The target was a sulfurtransferase TusA family protein from Polymorphobacter, or possibly one domain of it.

Target sequence: MTGPTLIDARGLRCPWPVLRLARALRDGASVELLSDDPAAAGEVAAFAAGRGLKIIASESAAGSMRFVVGG

Starting minibinder sequence: SLKNKVKKIIKKNYKKFIRILKYHYEKSKNKSSKIVANILFKLKIAEKATRSLLKMADESPEEALRALEELKEFLGV

Predicted structure:
Amino acid sequence: MTGPTLIDARGLRCPWPVLRLARALRDGASVELLSDDPAAAGEVAAFAAGRGLKIIASESAAGSMRFVVGG
Amino acid sequence: SLKNKVKKIIKKNYKKFIRILKYHYEKSKNKSSKIVANILFKLKIAEKATRSLLKMADESPEEALRALEELKEFLGV
């Protein structure tokens, strides 16, 4: 199992996307997170910094955001 | 009512979260900026999640209890 785990958190508001990200990271090395909450970028960044993790990819399109977190 | 019982549980857990996290903050504040930043982040998450849980309990107390367990797992308390 080599690819990142996909967590679709669209429709969830702060802080639930980050909590789902954190749970998924316990089970795998990296996670792809989808969110449509405008606060998600700041919260993902703060979570990653506090855990010593890297945001490997960060993209925005059509009112959605995609983060790949791992490390 | 179930809604009111669940809200009391959420509030009681919030008080516990804050007490435990502040204790760890006091023990760590002069040692590691990474540890302190993580504790401060958890304090912010505990507050935001609790506000969300109280609103969630109005519509679905059962979902609020399940989400409370997600929060407890994240905080490590």

All structures and binding outcomes described here were computed, and none was measured in an experiment.

## Candidate 1: S28Y

Binder residue S28, in helix 1, had no consistent contact with the target. Swapping it for tyrosine left predicted affinity essentially unchanged. The larger ring did not engage the target either, and the starting sequence remained the working design.

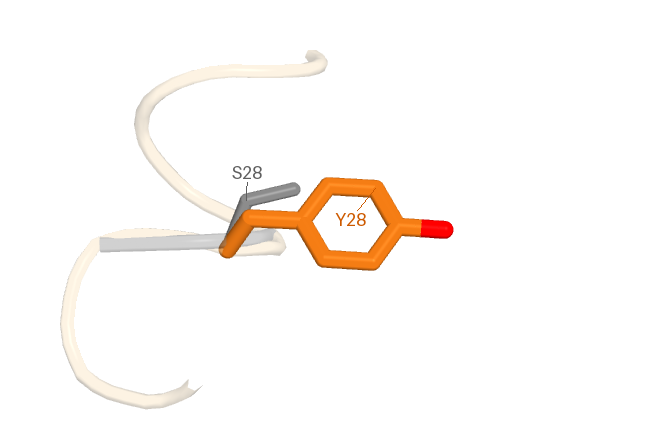
The S28Y swap, with the old binder laid onto the new pose, the old side chain gray and the new one orange; target residues, blue in the close-ups, are too distant to appear here. In every panel, a dashed line is a polar contact in that particular model; the text follows the consensus of the predictions, so the two can differ.

## Candidate 2: T50F and E73D

Binder T50, in helix 2, lay outside the interface, while E73, in helix 3, formed salt bridges with target R23 and R26. Predicted binding was stronger with the two swaps, and both entered the working design. F50 stayed clear of the target, and the shorter D73 kept only the bridge to R26. These contacts did not explain the gain, which could not be assigned to either swap.

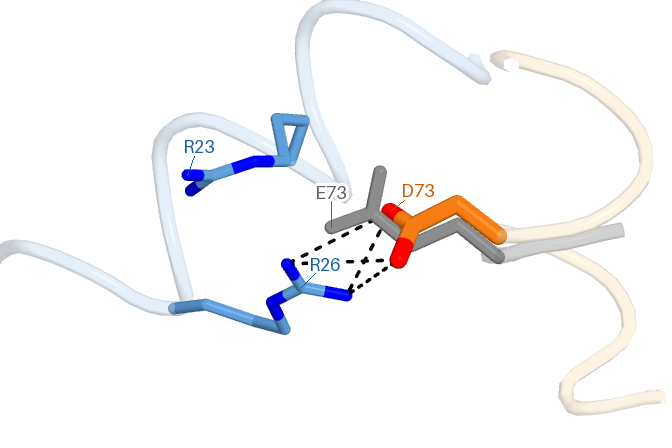
The E73D swap beside target R23 and R26.

## Candidate 3: K48R and D73E

In binder helix 2, K48 lay against target C14 and P15 and paired with E43; D73 paired with target R26. This candidate had lower predicted affinity and was set aside. R48 retained P15 and the E43 salt bridge but lost C14, while E73 regained R23. Both swaps preserved charge, so side-chain length or shape may have mattered, though their effects were not separated.

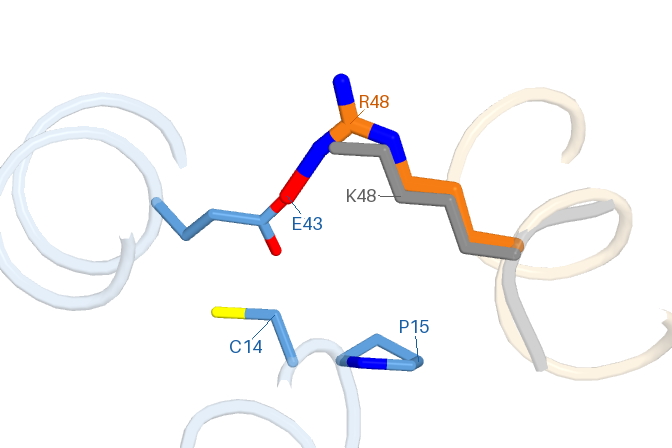
The K48R swap with target C14, P15 and E43.

## Candidate 4: A49G

The methyl group of binder A49, in helix 2, rested against target P15 and W16. Removing it weakened predicted binding, so alanine stayed. G49 only grazed those residues, and binder K48 lost its contact with P15. Glycine probably left a small gap, and its flexibility may also have loosened the helix.

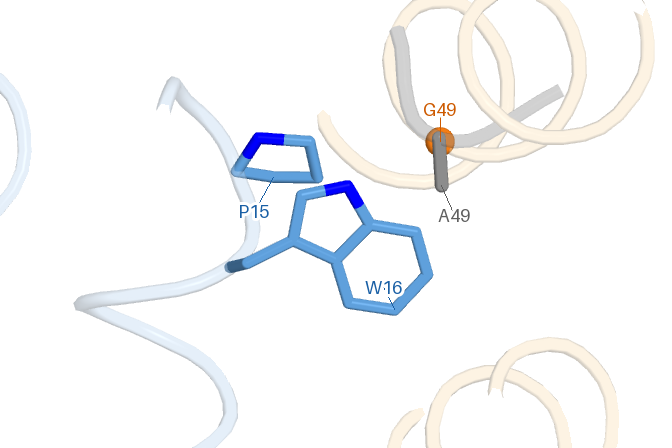
The A49G swap next to target P15 and W16.

## Candidate 5: N38Y

Binder N38, in helix 2, did not reliably touch the target. With tyrosine there, predicted affinity was higher, and the swap joined the working design. Y38 reached target F47, G50 and R51. Its broad ring likely extended the buried surface, since a glycine leaves room on a helix face and an arginine offers a long stem to lie against.

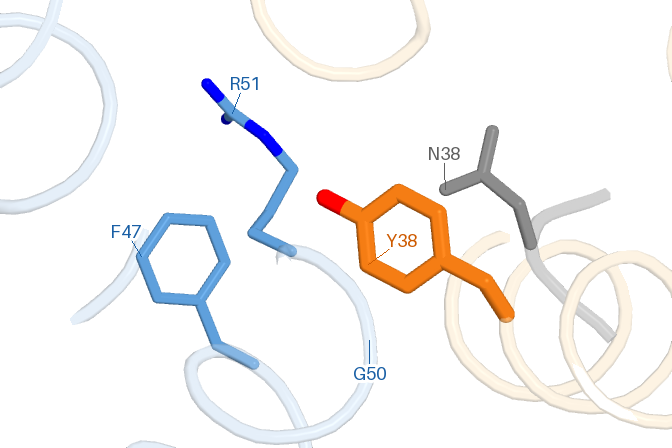
The N38Y swap with target F47, G50 and R51.

## Candidate 6: D73T

Binder D73 formed a salt bridge with target R26. Neutral threonine gave about the same predicted affinity and was not adopted. T73 still touched R26, while binder E70 gained a contact with target L19 and a salt bridge with R23. The charge at position 73 thus seemed dispensable, perhaps because E70 compensated.

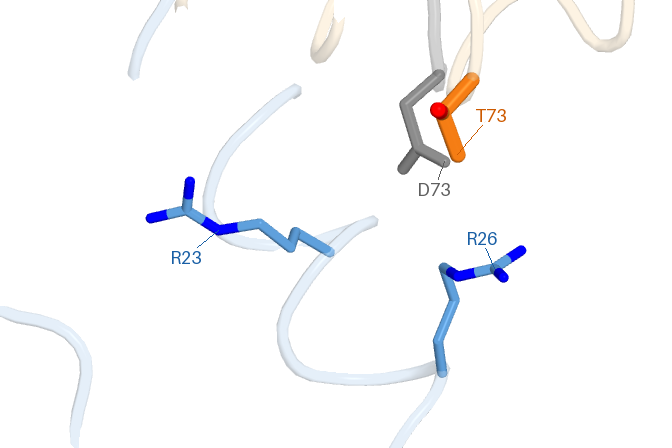
The D73T swap near target R23 and R26.

## Candidate 7: F41V and A67I

Binder F41, in helix 2, sat against target A46 and F47, and A67, in helix 3, touched target W16. Predicted binding was far weaker for this pair, and neither swap was kept. The complex could not be modelled reliably. Valine may have been too short to replace the ring, or isoleucine too bulky beside W16.

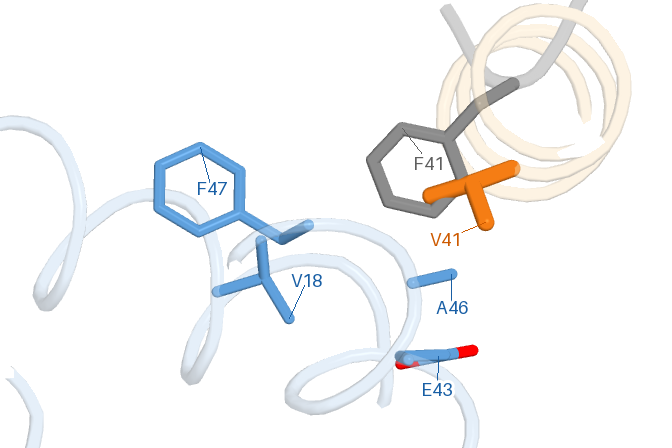
The F41V swap with target V18, E43, A46 and F47.

## Candidate 8: F41A and E70L

The binder's F41 ring met target A46 and F47, while E70, in helix 3, lay along target R20 and formed a salt bridge with it. Predicted affinity came out much lower, leaving the working design as it was. No trustworthy binding geometry emerged. The swaps removed an aromatic ring and a complementary charge together, and either loss could have contributed.

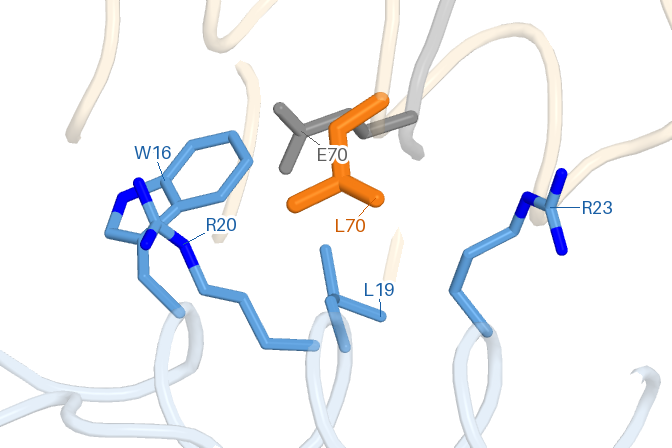
The E70L swap among target W16, L19, R20 and R23.

## Candidate 9: S52N

Binder S52, in helix 2, touched target W16 and hydrogen-bonded to it. Asparagine made no appreciable difference to predicted binding, and serine was retained. N52 preserved both interactions, and binder F41 gained a contact with target E43. The position apparently tolerated a somewhat larger polar side chain that could still make the bond.

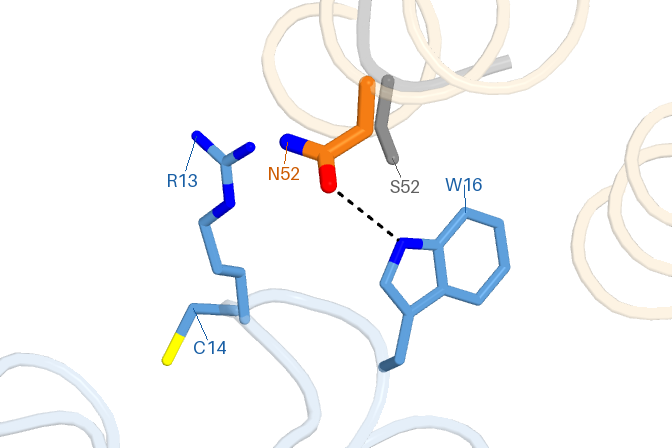
The S52N swap with target R13, C14 and W16.

## Candidate 10: K34I and E70V

Binder K34, in helix 2, had no lasting target contact, whereas E70 paired with target R20. Together the swaps lowered predicted affinity and were discarded. I34 remained off the interface, and V70 touched target L19 in place of R20. Binder F41, I45 and D73 gained contacts with target E43, L19 and R26, respectively. The lost salt bridge was a plausible cause, although an effect of K34I could not be excluded.

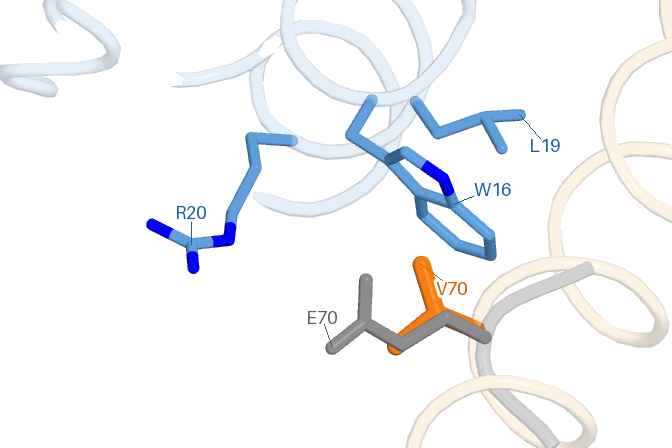
The E70V swap with target W16, L19 and R20.

## Candidate 11: L71P

In binder helix 3, L71 made a hydrophobic contact with target L19. Proline there made predicted binding much weaker and was rejected. P71 touched target W16 instead, as did binder E70, while binder A49 lost W16. Proline lacks the backbone hydrogen that a helix needs for bonding, so it probably distorted helix 3 as well as giving up the L19 contact.

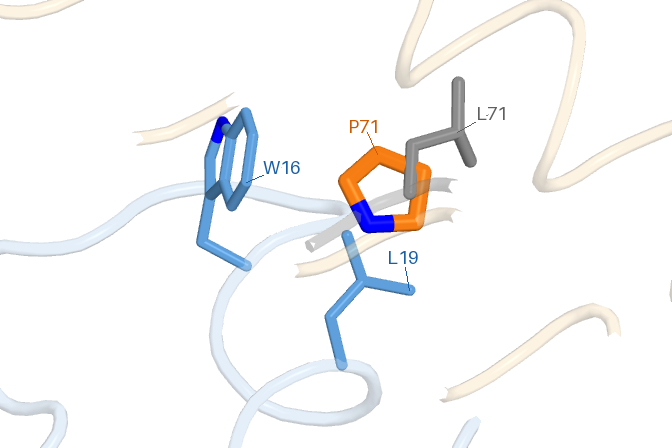
The L71P swap beside target W16 and L19.

## Candidate 12: S52A

The hydroxyl-bearing binder residue S52 was hydrogen-bonded to target W16. Predicted affinity was lower with alanine, so the swap was dropped. A52 still touched W16 but could not form the bond, and binder A49 lost its W16 contact. Taken with the neutral result for asparagine, this suggested that the hydrogen bond itself was useful.

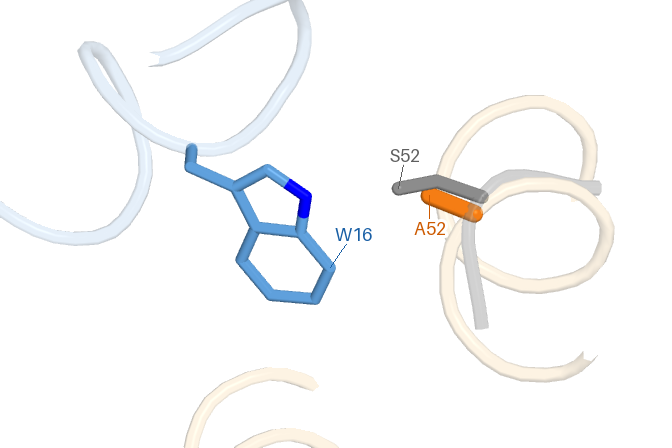
The S52A swap next to target W16.

## Candidate 13: F41Q

Binder F41, which rested on target A46 and F47, was here swapped alone. The result was far weaker predicted binding, and phenylalanine stayed. Q41 hydrogen-bonded to the backbone of F47 but did not reproduce the ring's packing. Binder Y38 also lost target G50, and binder F74 lost F47, despite new contacts from L71 and D73. The ring likely organized a hydrophobic cluster, consistent with the earlier paired swaps that removed it.

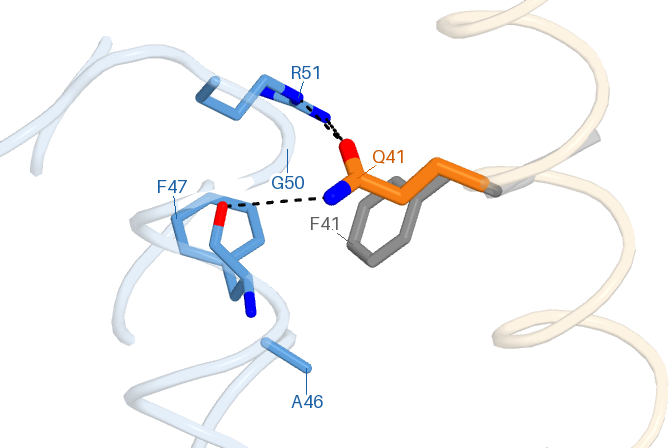
The F41Q swap with target A46, F47, G50 and R51, the old binder laid onto the new pose.

## Candidate 14: M56N

Binder M56, in helix 2, lay against target W16. Exchanging it for asparagine lowered predicted affinity, and methionine was kept. N56 no longer held a contact with the target. The shorter, polar side chain presumably could not cover the tryptophan as the long, flexible methionine had.

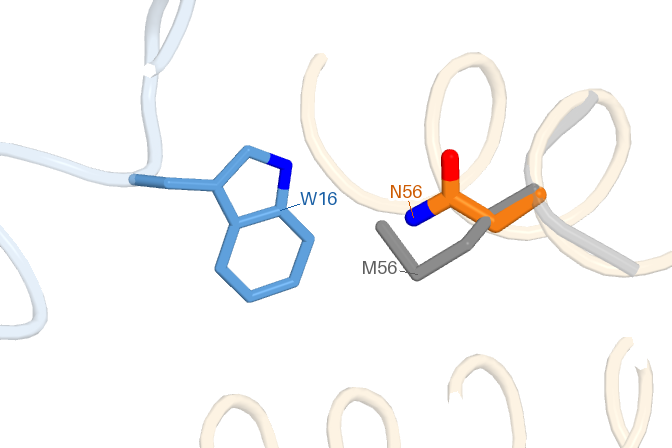
The M56N swap near target W16.

## Candidate 15: A67N

Binder A67 offered target W16 only a methyl group. Asparagine strengthened predicted binding and was carried into the working design. N67 kept the W16 contact and added a hydrogen bond to target R20. Binder E70 also gained contacts with target L19 and R23, and F41 with E43. A small amide probably suited this boundary between an aromatic ring and a charged side chain.

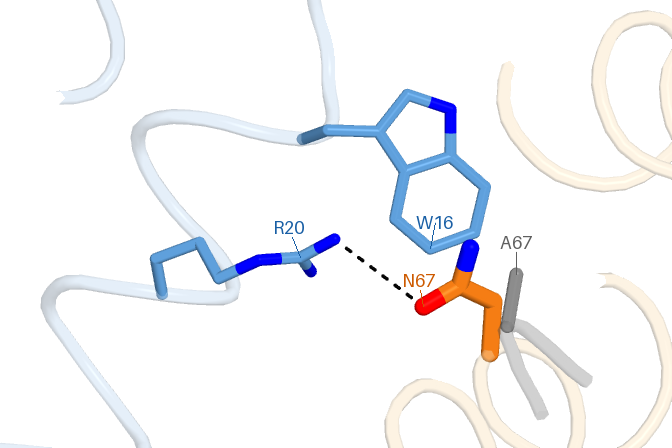
The A67N swap with target W16 and R20.

## Candidate 16: L71D and D73L

Binder L71 rested against target L19, and D73 by this stage only brushed target R26. The pair had much lower predicted affinity and was not kept. D71 still touched L19 and formed a salt bridge with target R23, while L73 lay against R26. In binder helix 2, I45 and K48 shifted partners, K48 lost its salt bridge with target E43, and A49 lost W16. Placing a charge against hydrophobic L19 may have disturbed the fit, though neither swap was tested alone.

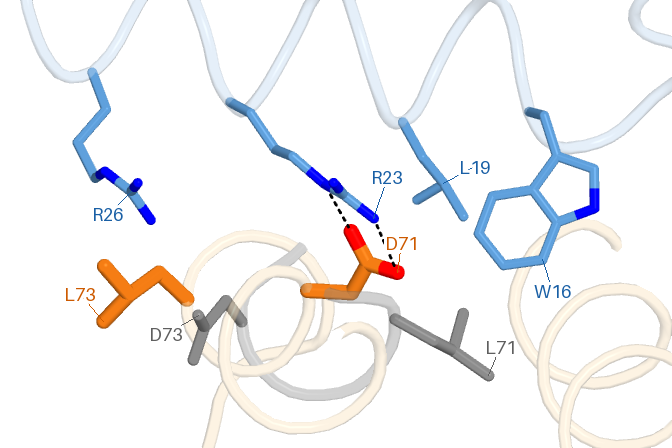
The L71D and D73L swaps with target W16, L19, R23 and R26.

## Candidate 17: F74H

Binder F74, in helix 3, contacted target L19, A22 and F47. With histidine, predicted binding was far weaker, and the swap was declined. The binder could not be placed on the target with any certainty. A smaller, more polar ring was probably a poor match for this nonpolar patch.

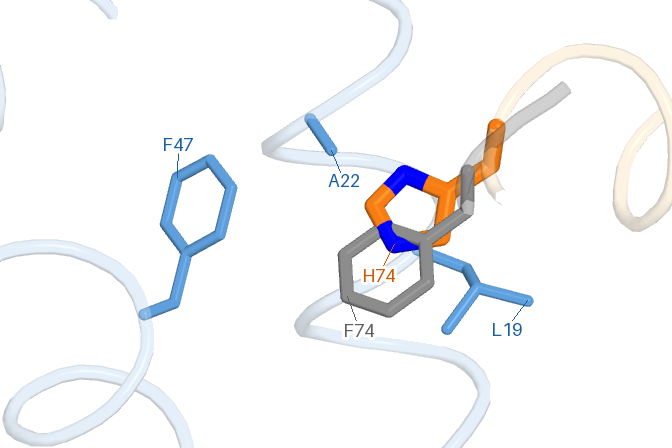
The F74H swap with target L19, A22 and F47, the variant laid onto the earlier design's pose.

## Final design and target preferences

The best design overall was candidate 15, which carried N38Y, T50F, A67N and E73D. Its predicted affinity was much higher than that of the starting design, and its interface was modelled with confidence.

Final sequence: SLKNKVKKIIKKNYKKFIRILKYHYEKSKNKSSKIVAYILFKLKIAEKAFRSLLKMADESPEEALRNLEELKDFLGV

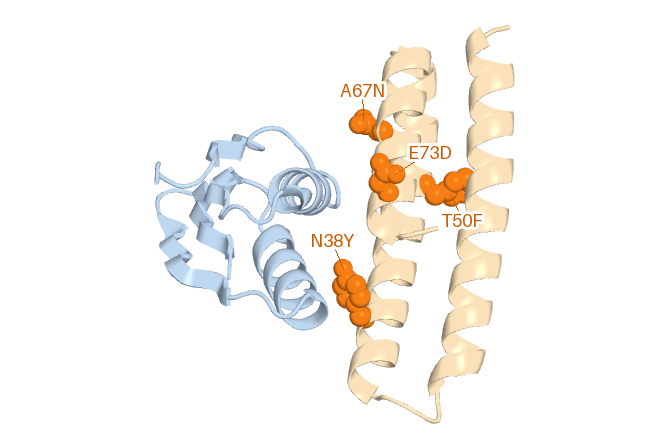
The final complex, with the target pale blue, the binder pale orange and side chains that differ from the start as orange spheres.

The predictions favored a hydrophobic center built from binder helices 2 and 3: phenylalanines at 41 and 74 against target F47 and the neighboring nonpolar surface, leucine at 71 against L19, and tyrosine at 38 extending over G50 and R51. Around target W16, they favored alanine at binder position 49, methionine at 56 and a hydrogen-bonding serine or asparagine at 52. Binder I45 and L53 touched target P15 and W16, respectively, but were never varied.

At the edges, the predictions favored polar partners, notably asparagine at binder position 67 for target R20. Glutamate at 70 for target R20 and R23, and lysine at 48 for target E43, also appeared suitable, though the evidence came from paired swaps. Position 73 did not seem to need a charge. The changes to avoid, by these predictions, were smaller or more polar replacements at 41, 56 and 74, glycine at 49, loss of the hydrogen bond at 52, and proline or probably an acidic residue at 71.